Scientist: How does a nanobody grip a surface where greasy side chains lie among charged ones, covering the first without stranding the second away from water? That is the problem at this site on a DUF1491 family protein from Pleomorphomonadaceae.

The target is: MRVTTDFWVSAYVRRRNDGGRFTAVVRRGSAEAGAVFVKISRLDGTADLFAPLPQAFFGEGETATTGGRIFEQVMVAAPEADVDSRLASERRFDPDCWIVESESRDGGHDLDVRSADDLG

The starting nanobody is: QVQLQESGGGLVQPGGSLRLSCAASGFTFSLYVMYWVRQAPEKGLEWVSTIGYDGSTTFYKDSVKGRFTVSRDNAKNTLYLQMNSLKPEDAAQYYCATVEYRGIWAKLYRGQGTQVTVSS

In silico complex, binder last:
Amino acid sequence: MRVTTDFWVSAYVRRRNDGGRFTAVVRRGSAEAGAVFVKISRLDGTADLFAPLPQAFFGEGETATTGGRIFEQVMVAAPEADVDSRLASERRFDPDCWIVESESRDGGHDLDVRSADDLG
Amino acid sequence: QVQLQESGGGLVQPGGSLRLSCAASGFTFSLYVMYWVRQAPEKGLEWVSTIGYDGSTTFYKDSVKGRFTVSRDNAKNTLYLQMNSLKPEDAAQYYCATVEYRGIWAKLYRGQGTQVTVSS
Repeated sequence: MRVTTDFWVSAYVRRRNDGGRFTAVVRRGSAEAGAVFVKISRLDGTADLFAPLPQAFFGEGETATTGGRIFEQVMVAAPEADVDSRLASERRFDPDCWIVESESRDGGHDLDVRSADDLG
Repeated sequence: QVQLQESGGGLVQPGGSLRLSCAASGFTFSLYVMYWVRQAPEKGLEWVSTIGYDGSTTFYKDSVKGRFTVSRDNAKNTLYLQMNSLKPEDAAQYYCATVEYRGIWAKLYRGQGTQVTVSS
């Protein structure tokens, strides 16, 4: 059972801000069912980018996880301009997507991050 | 329009080598994670390898580590898979892939594939 995207994002933003990590929704998408992209600014000119993990890499029971979203790290400490260009591409292609930005000097993200290697 | 075209498959003996290529167009290739996946007859899609947007980070399915090498040339919009020490279990249709996002889902977009056959 999956909560709405609006609810998930609101909970994530609250959790990050309660932990002292400035976090904001910089693009709102579909309240019910939008993809979420999370940018973590390292405050040194670089950022990390997290995008939804492709479904083909999910284990059999993982699509039933209540309230959870699984992410893949698609950019690692990349120049912030490159991360922003990547996000601009998603904004153009997917009008339903959400973009969340959070600050973290150590790269902490509070996301459920997997790679295909972890799944396979 | 995103397009992916795989090539370089063929028939090899066990222990042989092949180099697969994937020509990409219709998106900013250098900003996207790329994947190799494969499918044998009557089997599901199997993840093989992942390469980060700039080529600096690579991941491999355990059964191909040490034998397969993924690489990319962002100036040529081309993805490669060098396959050494091929085994009969490596025989499959091989696809390069990137991610397409629809609603809450991330789905692999793949080309037509190229066939790898390993004869005993």

Colleague: Every structure and outcome here comes from computation, with nothing measured. Each variant edits the binder and is compared with the baseline, the best design so far. Numbering runs sequentially along each chain and follows no antibody scheme.

Scientist: What does tyrosine 53 to arginine do in CDR2?

Colleague: It scores far below the baseline. The tyrosine rests against target Met75 and Ala78, whereas the variant has no reliable pose. A charge probably suits that nonpolar patch poorly.

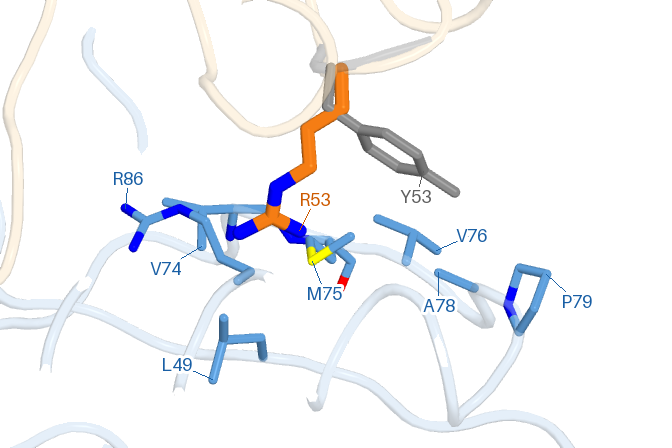
Tyrosine 53 to arginine is overlaid on the earlier pose, with the old side chain gray, the new one orange, and target residues including Met75 and Ala78 blue. Each close-up shows one of several predicted models, with close polar atoms joined by dashes; the text counts only contacts that most of the models share.

Scientist: And in CDR3, isoleucine 104 to glycine, tryptophan 105 to threonine and leucine 108 to threonine?

Colleague: The variant underperforms in silico. Binder Ile104 touches target Arg2, Ala33 and Arg69, while the other two cover target Pro54 through Phe57. Smaller residues plausibly give up packing, but the new arrangement is uncertain.

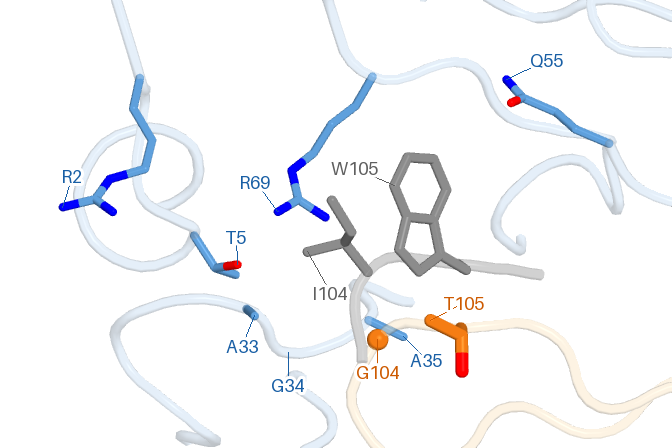
Isoleucine 104 to glycine and tryptophan 105 to threonine appear beside target Ala33, Gln55 and Arg69.

Scientist: What about tyrosine 35 to valine with tyrosine 101 to leucine?

Colleague: That comes out far behind in the prediction. Binder Tyr35, in CDR1, meets target Phe57 and hydrogen-bonds to Glu72. Binder Tyr101, in CDR3, lies against target Phe37, Ala51, Pro52 and Glu90. No dependable pose emerges, and either lost ring could be responsible.

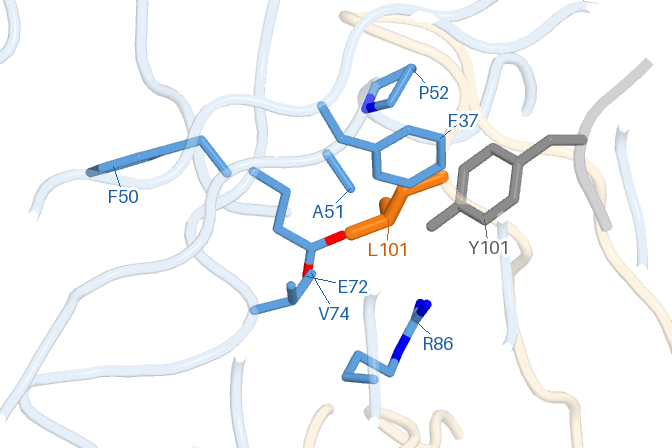
Tyrosine 101 to leucine is overlaid on the earlier pose near target Phe37 and Pro52.

Scientist: Glycine 103 to arginine, tryptophan 105 to arginine and lysine 107 to histidine?

Colleague: Together they are computed to be unfavorable. Binder Arg103 keeps the backbone hydrogen bond to target Ala35 and adds a salt bridge to Asp96, but Arg105 only grazes target Gln55. Binder position 107 makes no lasting contact either way. Lost tryptophan packing may outweigh the bridge.

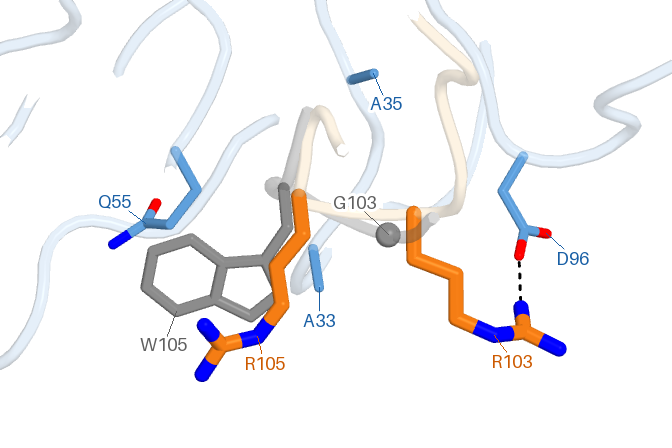
Glycine 103 to arginine and tryptophan 105 to arginine appear with target Ala35, Gln55 and Asp96.

Scientist: How about tyrosine 53 to isoleucine, tyrosine 101 to isoleucine and alanine 106 to serine?

Colleague: This scores far below the baseline. Both aromatic rings go, and binder Ala106, which touches target Pro52 and pairs backbones with Gln55, becomes polar. The variant cannot be placed confidently, and the effects cannot be separated.

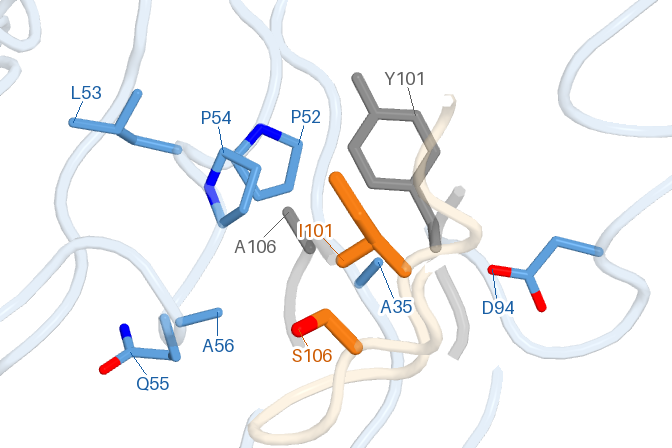
Tyrosine 101 to isoleucine and alanine 106 to serine are shown near target Pro52 and Gln55.

Scientist: And leucine 108 to valine alone?

Colleague: It underperforms heavily in silico. The leucine spans target Pro54, Ala56 and Phe57. Valine is also nonpolar but shorter, so reach may matter, though there is no trustworthy pose to check.

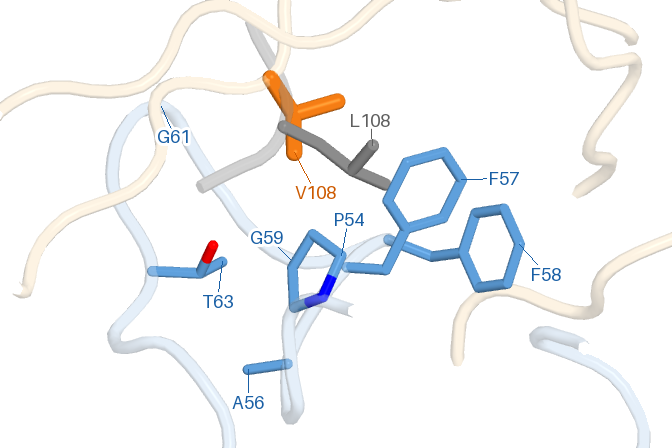
Leucine 108 to valine appears with target Pro54, Ala56 and Phe57.

Scientist: What does glutamate 100 to arginine do in CDR3?

Colleague: It outperforms the baseline in silico and is carried forward. The glutamate has no stable contact, and the arginine merely brushes target Phe93, so contacts explain little. Removing a negative charge near target Glu90 might help.

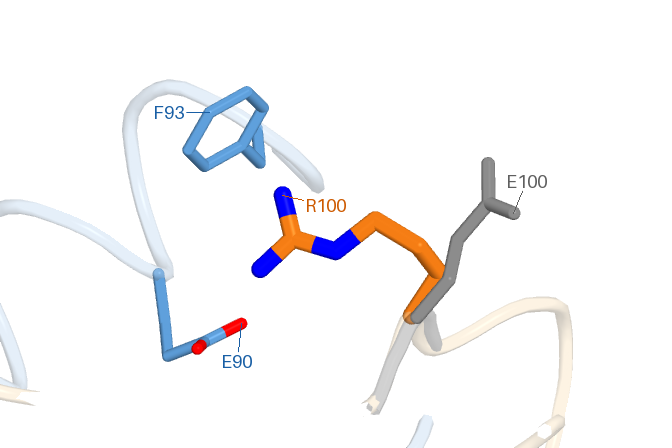
Glutamate 100 to arginine is shown beside target Glu90 and Phe93.

Scientist: Valine 33 to methionine with threonine 57 to arginine?

Colleague: The pair comes out ahead in the prediction and joins the baseline. In CDR1, Met33 keeps valine's contact with target Val74 and also reaches Glu72. In CDR2, where threonine has no steady partner, Arg57 meets target Val76 and hydrogen-bonds to the Gln73 backbone. Either longer side chain could supply the gain.

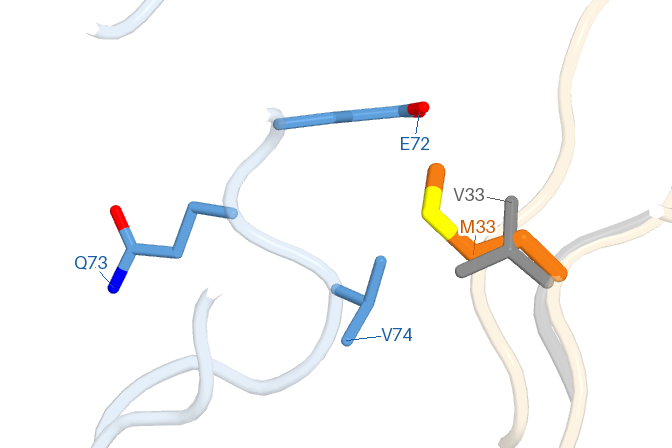
Valine 33 to methionine appears with target Glu72, Gln73 and Val74.

Scientist: What of tyrosine 53 to tryptophan, arginine 57 to aspartate and isoleucine 104 to aspartate?

Colleague: The combination is computed to be favorable and becomes the baseline. Where the tyrosine now touches only target Met75, tryptophan adds Ala78, Pro79 and Asp82. Binder Asp104 trades a backbone bond with target Ala33 for a salt bridge with Arg69. These gains may outweigh binder Asp57 losing the bond to target Gln73, and binder Trp47 leaving target Gly120.

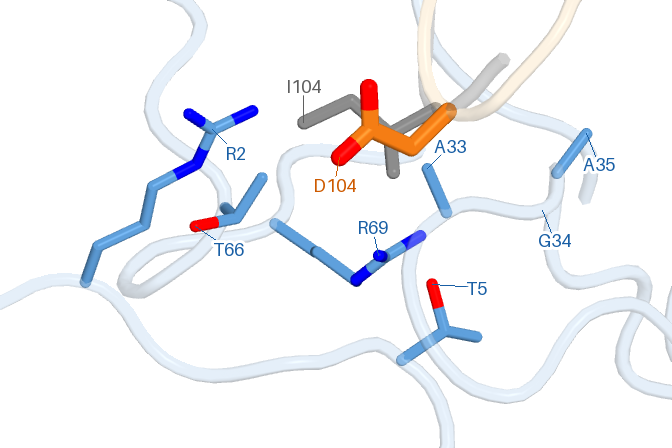
Isoleucine 104 to aspartate is shown near target Ala33, Gly34 and Arg69.

Scientist: And leucine 31 to glutamate with tryptophan 53 to arginine?

Colleague: That scores far below the new baseline. Binder Leu31, in CDR1, lies against target Ser85 and Arg86. Both edits swap packing residues for charges, leaving no convincing pose. Arginine at 53 is already unfavorable alone, so the glutamate's share is unclear.

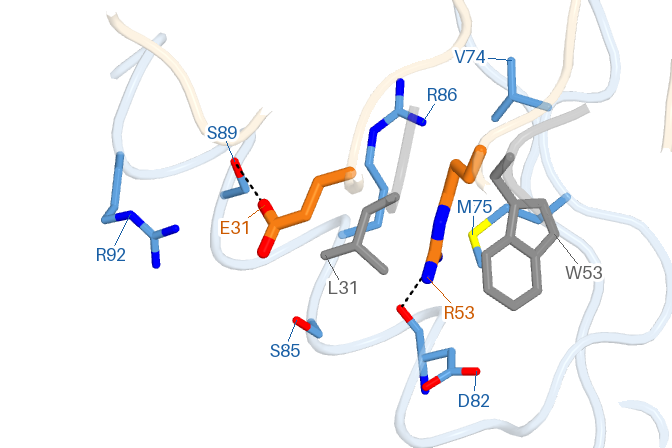
Leucine 31 to glutamate and tryptophan 53 to arginine appear with target Met75, Ser85 and Arg86.

Scientist: Aspartate 104 to lysine with alanine 106 to aspartate?

Colleague: They come out far behind in the prediction. Binder Lys104 loses the salt bridge to target Arg69, whose charge it now shares. Binder Asp106 shifts from target Pro52 to Pro54 and Gln55. New hydrogen bonds elsewhere in CDR3 apparently do not compensate.

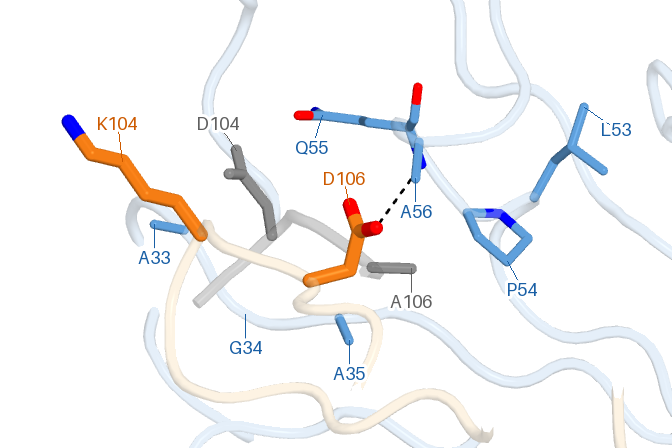
Aspartate 104 to lysine and alanine 106 to aspartate are shown by target Ala33, Pro54 and Gln55.

Scientist: How about tyrosine 32 to leucine with lysine 107 to serine?

Colleague: This is computed to be strongly unfavorable. In CDR1, Leu32 still touches target Arg86 but lacks the hydroxyl for hydrogen bonds to Ser89 and Glu90. Binder Ser107 gives up only a glancing contact with target Pro54, so the tyrosine is the likelier loss.

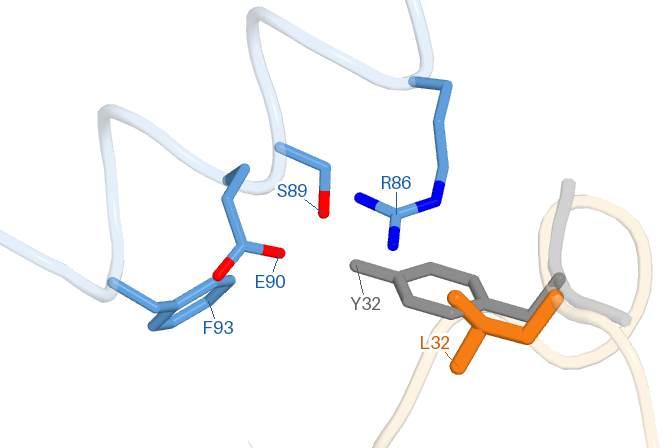
Tyrosine 32 to leucine appears with target Arg86, Ser89 and Glu90.

Scientist: Aspartate 57 to leucine, tyrosine 101 to histidine and aspartate 104 to asparagine?

Colleague: The variant underperforms by a wide margin in silico. Binder Leu57 gains packing against target Val76, but His101 loses target Ala51 and Glu90. Binder Asn104 hydrogen-bonds to target Thr5 and Arg69 in place of the salt bridge. The smaller ring and the missing charge may both cost.

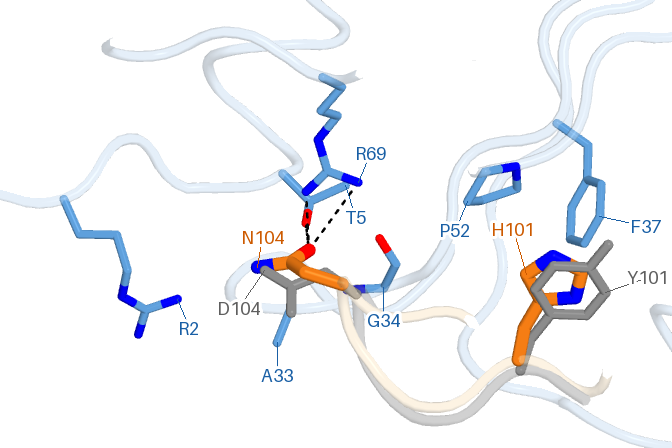
Tyrosine 101 to histidine and aspartate 104 to asparagine appear near target Phe37, Pro52 and Arg69.

Scientist: What about tryptophan 53 to tyrosine with tyrosine 101 to arginine?

Colleague: It scores far below the baseline. Binder Tyr53 gives up target Pro79 and Asp82. Binder Arg101 forms a salt bridge with target Glu72 but sits close to target Arg86, so repulsion may offset that attraction.

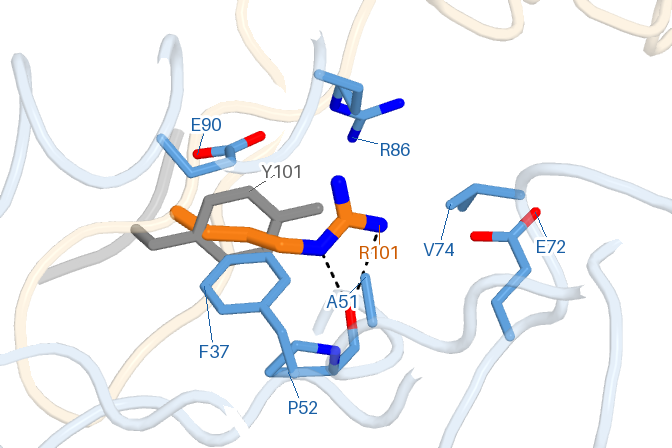
Tyrosine 101 to arginine is shown among target Phe37, Glu72 and Arg86.

Scientist: And glycine 103 to tyrosine with leucine 108 to glutamine?

Colleague: The pair comes out far behind in the prediction. The glycine pairs backbones with target Ala35, and the variant has no settled pose. A ring may disturb that loop, while glutamine probably suits target Pro54, Ala56 and Phe57 less well than leucine.

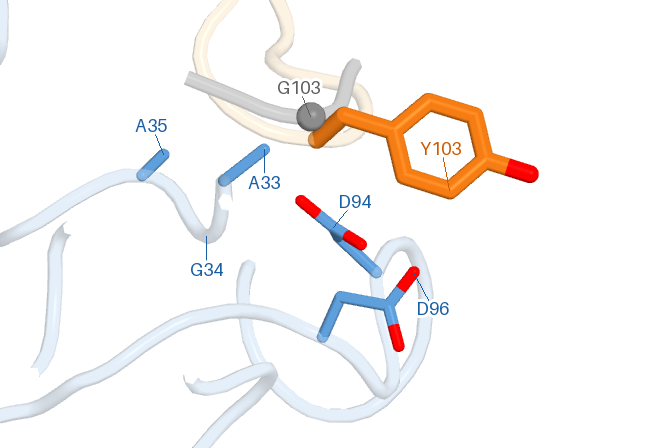
Glycine 103 to tyrosine appears with target Ala35, Asp94 and Asp96.

Scientist: What does tyrosine 32 to alanine do alone?

Colleague: It is computed to be highly unfavorable. Contacts with target Arg86, Ser89 and Glu90 all vanish. As in the Leu32 variant, binder Phe27 also leaves target Phe93 and binder Met33 leaves target Glu72, suggesting that the tyrosine positions CDR1.

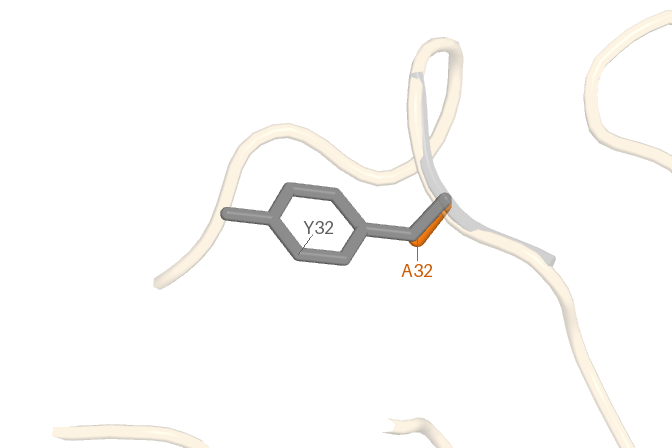
Tyrosine 32 to alanine is shown with the old binder overlaid on the new pose and no target residue near enough to draw.

Scientist: Leucine 31 to histidine, tyrosine 101 to tryptophan and alanine 106 to glutamine?

Colleague: They underperform greatly in silico. Binder His31 trades target Ser85 for Met75 and Asp82, and binder Gln106 leaves target Pro52 for Pro54 through Ala56. Binder Trp101 loses target Ala51 and Glu90, while binder Tyr32 loses target Ser89. The added bulk may displace useful contacts even as it makes others.

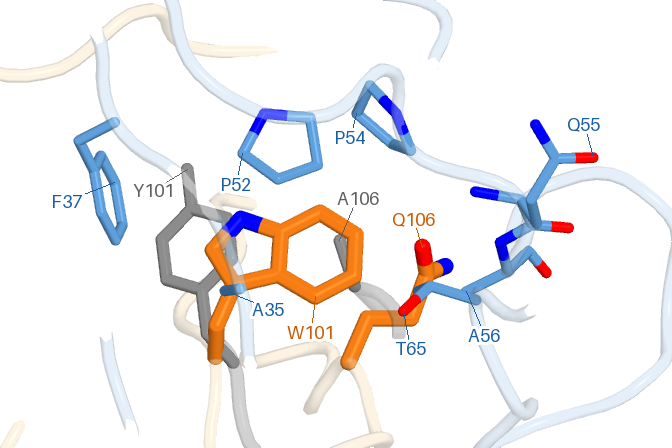
Tyrosine 101 to tryptophan and alanine 106 to glutamine appear beside target Phe37, Pro52 and Gln55.

Scientist: Which design is best overall?

Colleague: The one carrying Met33, Trp53, Asp57, Arg100 and Asp104. It scores far above the start, with a confidently predicted interface.

Its sequence is: QVQLQESGGGLVQPGGSLRLSCAASGFTFSLYMMYWVRQAPEKGLEWVSTIGWDGSDTFYKDSVKGRFTVSRDNAKNTLYLQMNSLKPEDAAQYYCATVRYRGDWAKLYRGQGTQVTVSS

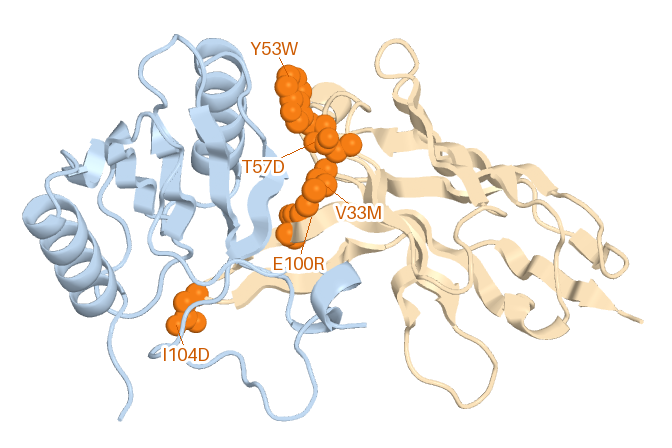
The whole complex shows the target in pale blue and the binder in pale orange, with side chains that differ from the start as orange spheres.

Scientist: So what does this target want from a binder?

Colleague: The predictions favor Tyr32 hydrogen-bonding to target Ser89 and Glu90, an aromatic ring at 53 over target Met75, and Leu108 reaching target Pro54, Ala56 and Phe57. Single edits support these, along with arginine over glutamate at binder position 100.

Combined edits suggest, less firmly, tryptophan as that ring, Met33 and Tyr35 by target Glu72, Tyr101 and a small Ala106 against target Pro52, and Asp104 paired with target Arg69. The predictions argue against shrinking the packing residues or putting charges on nonpolar patches, and an added salt bridge is no assurance of a gain when it costs an existing fit.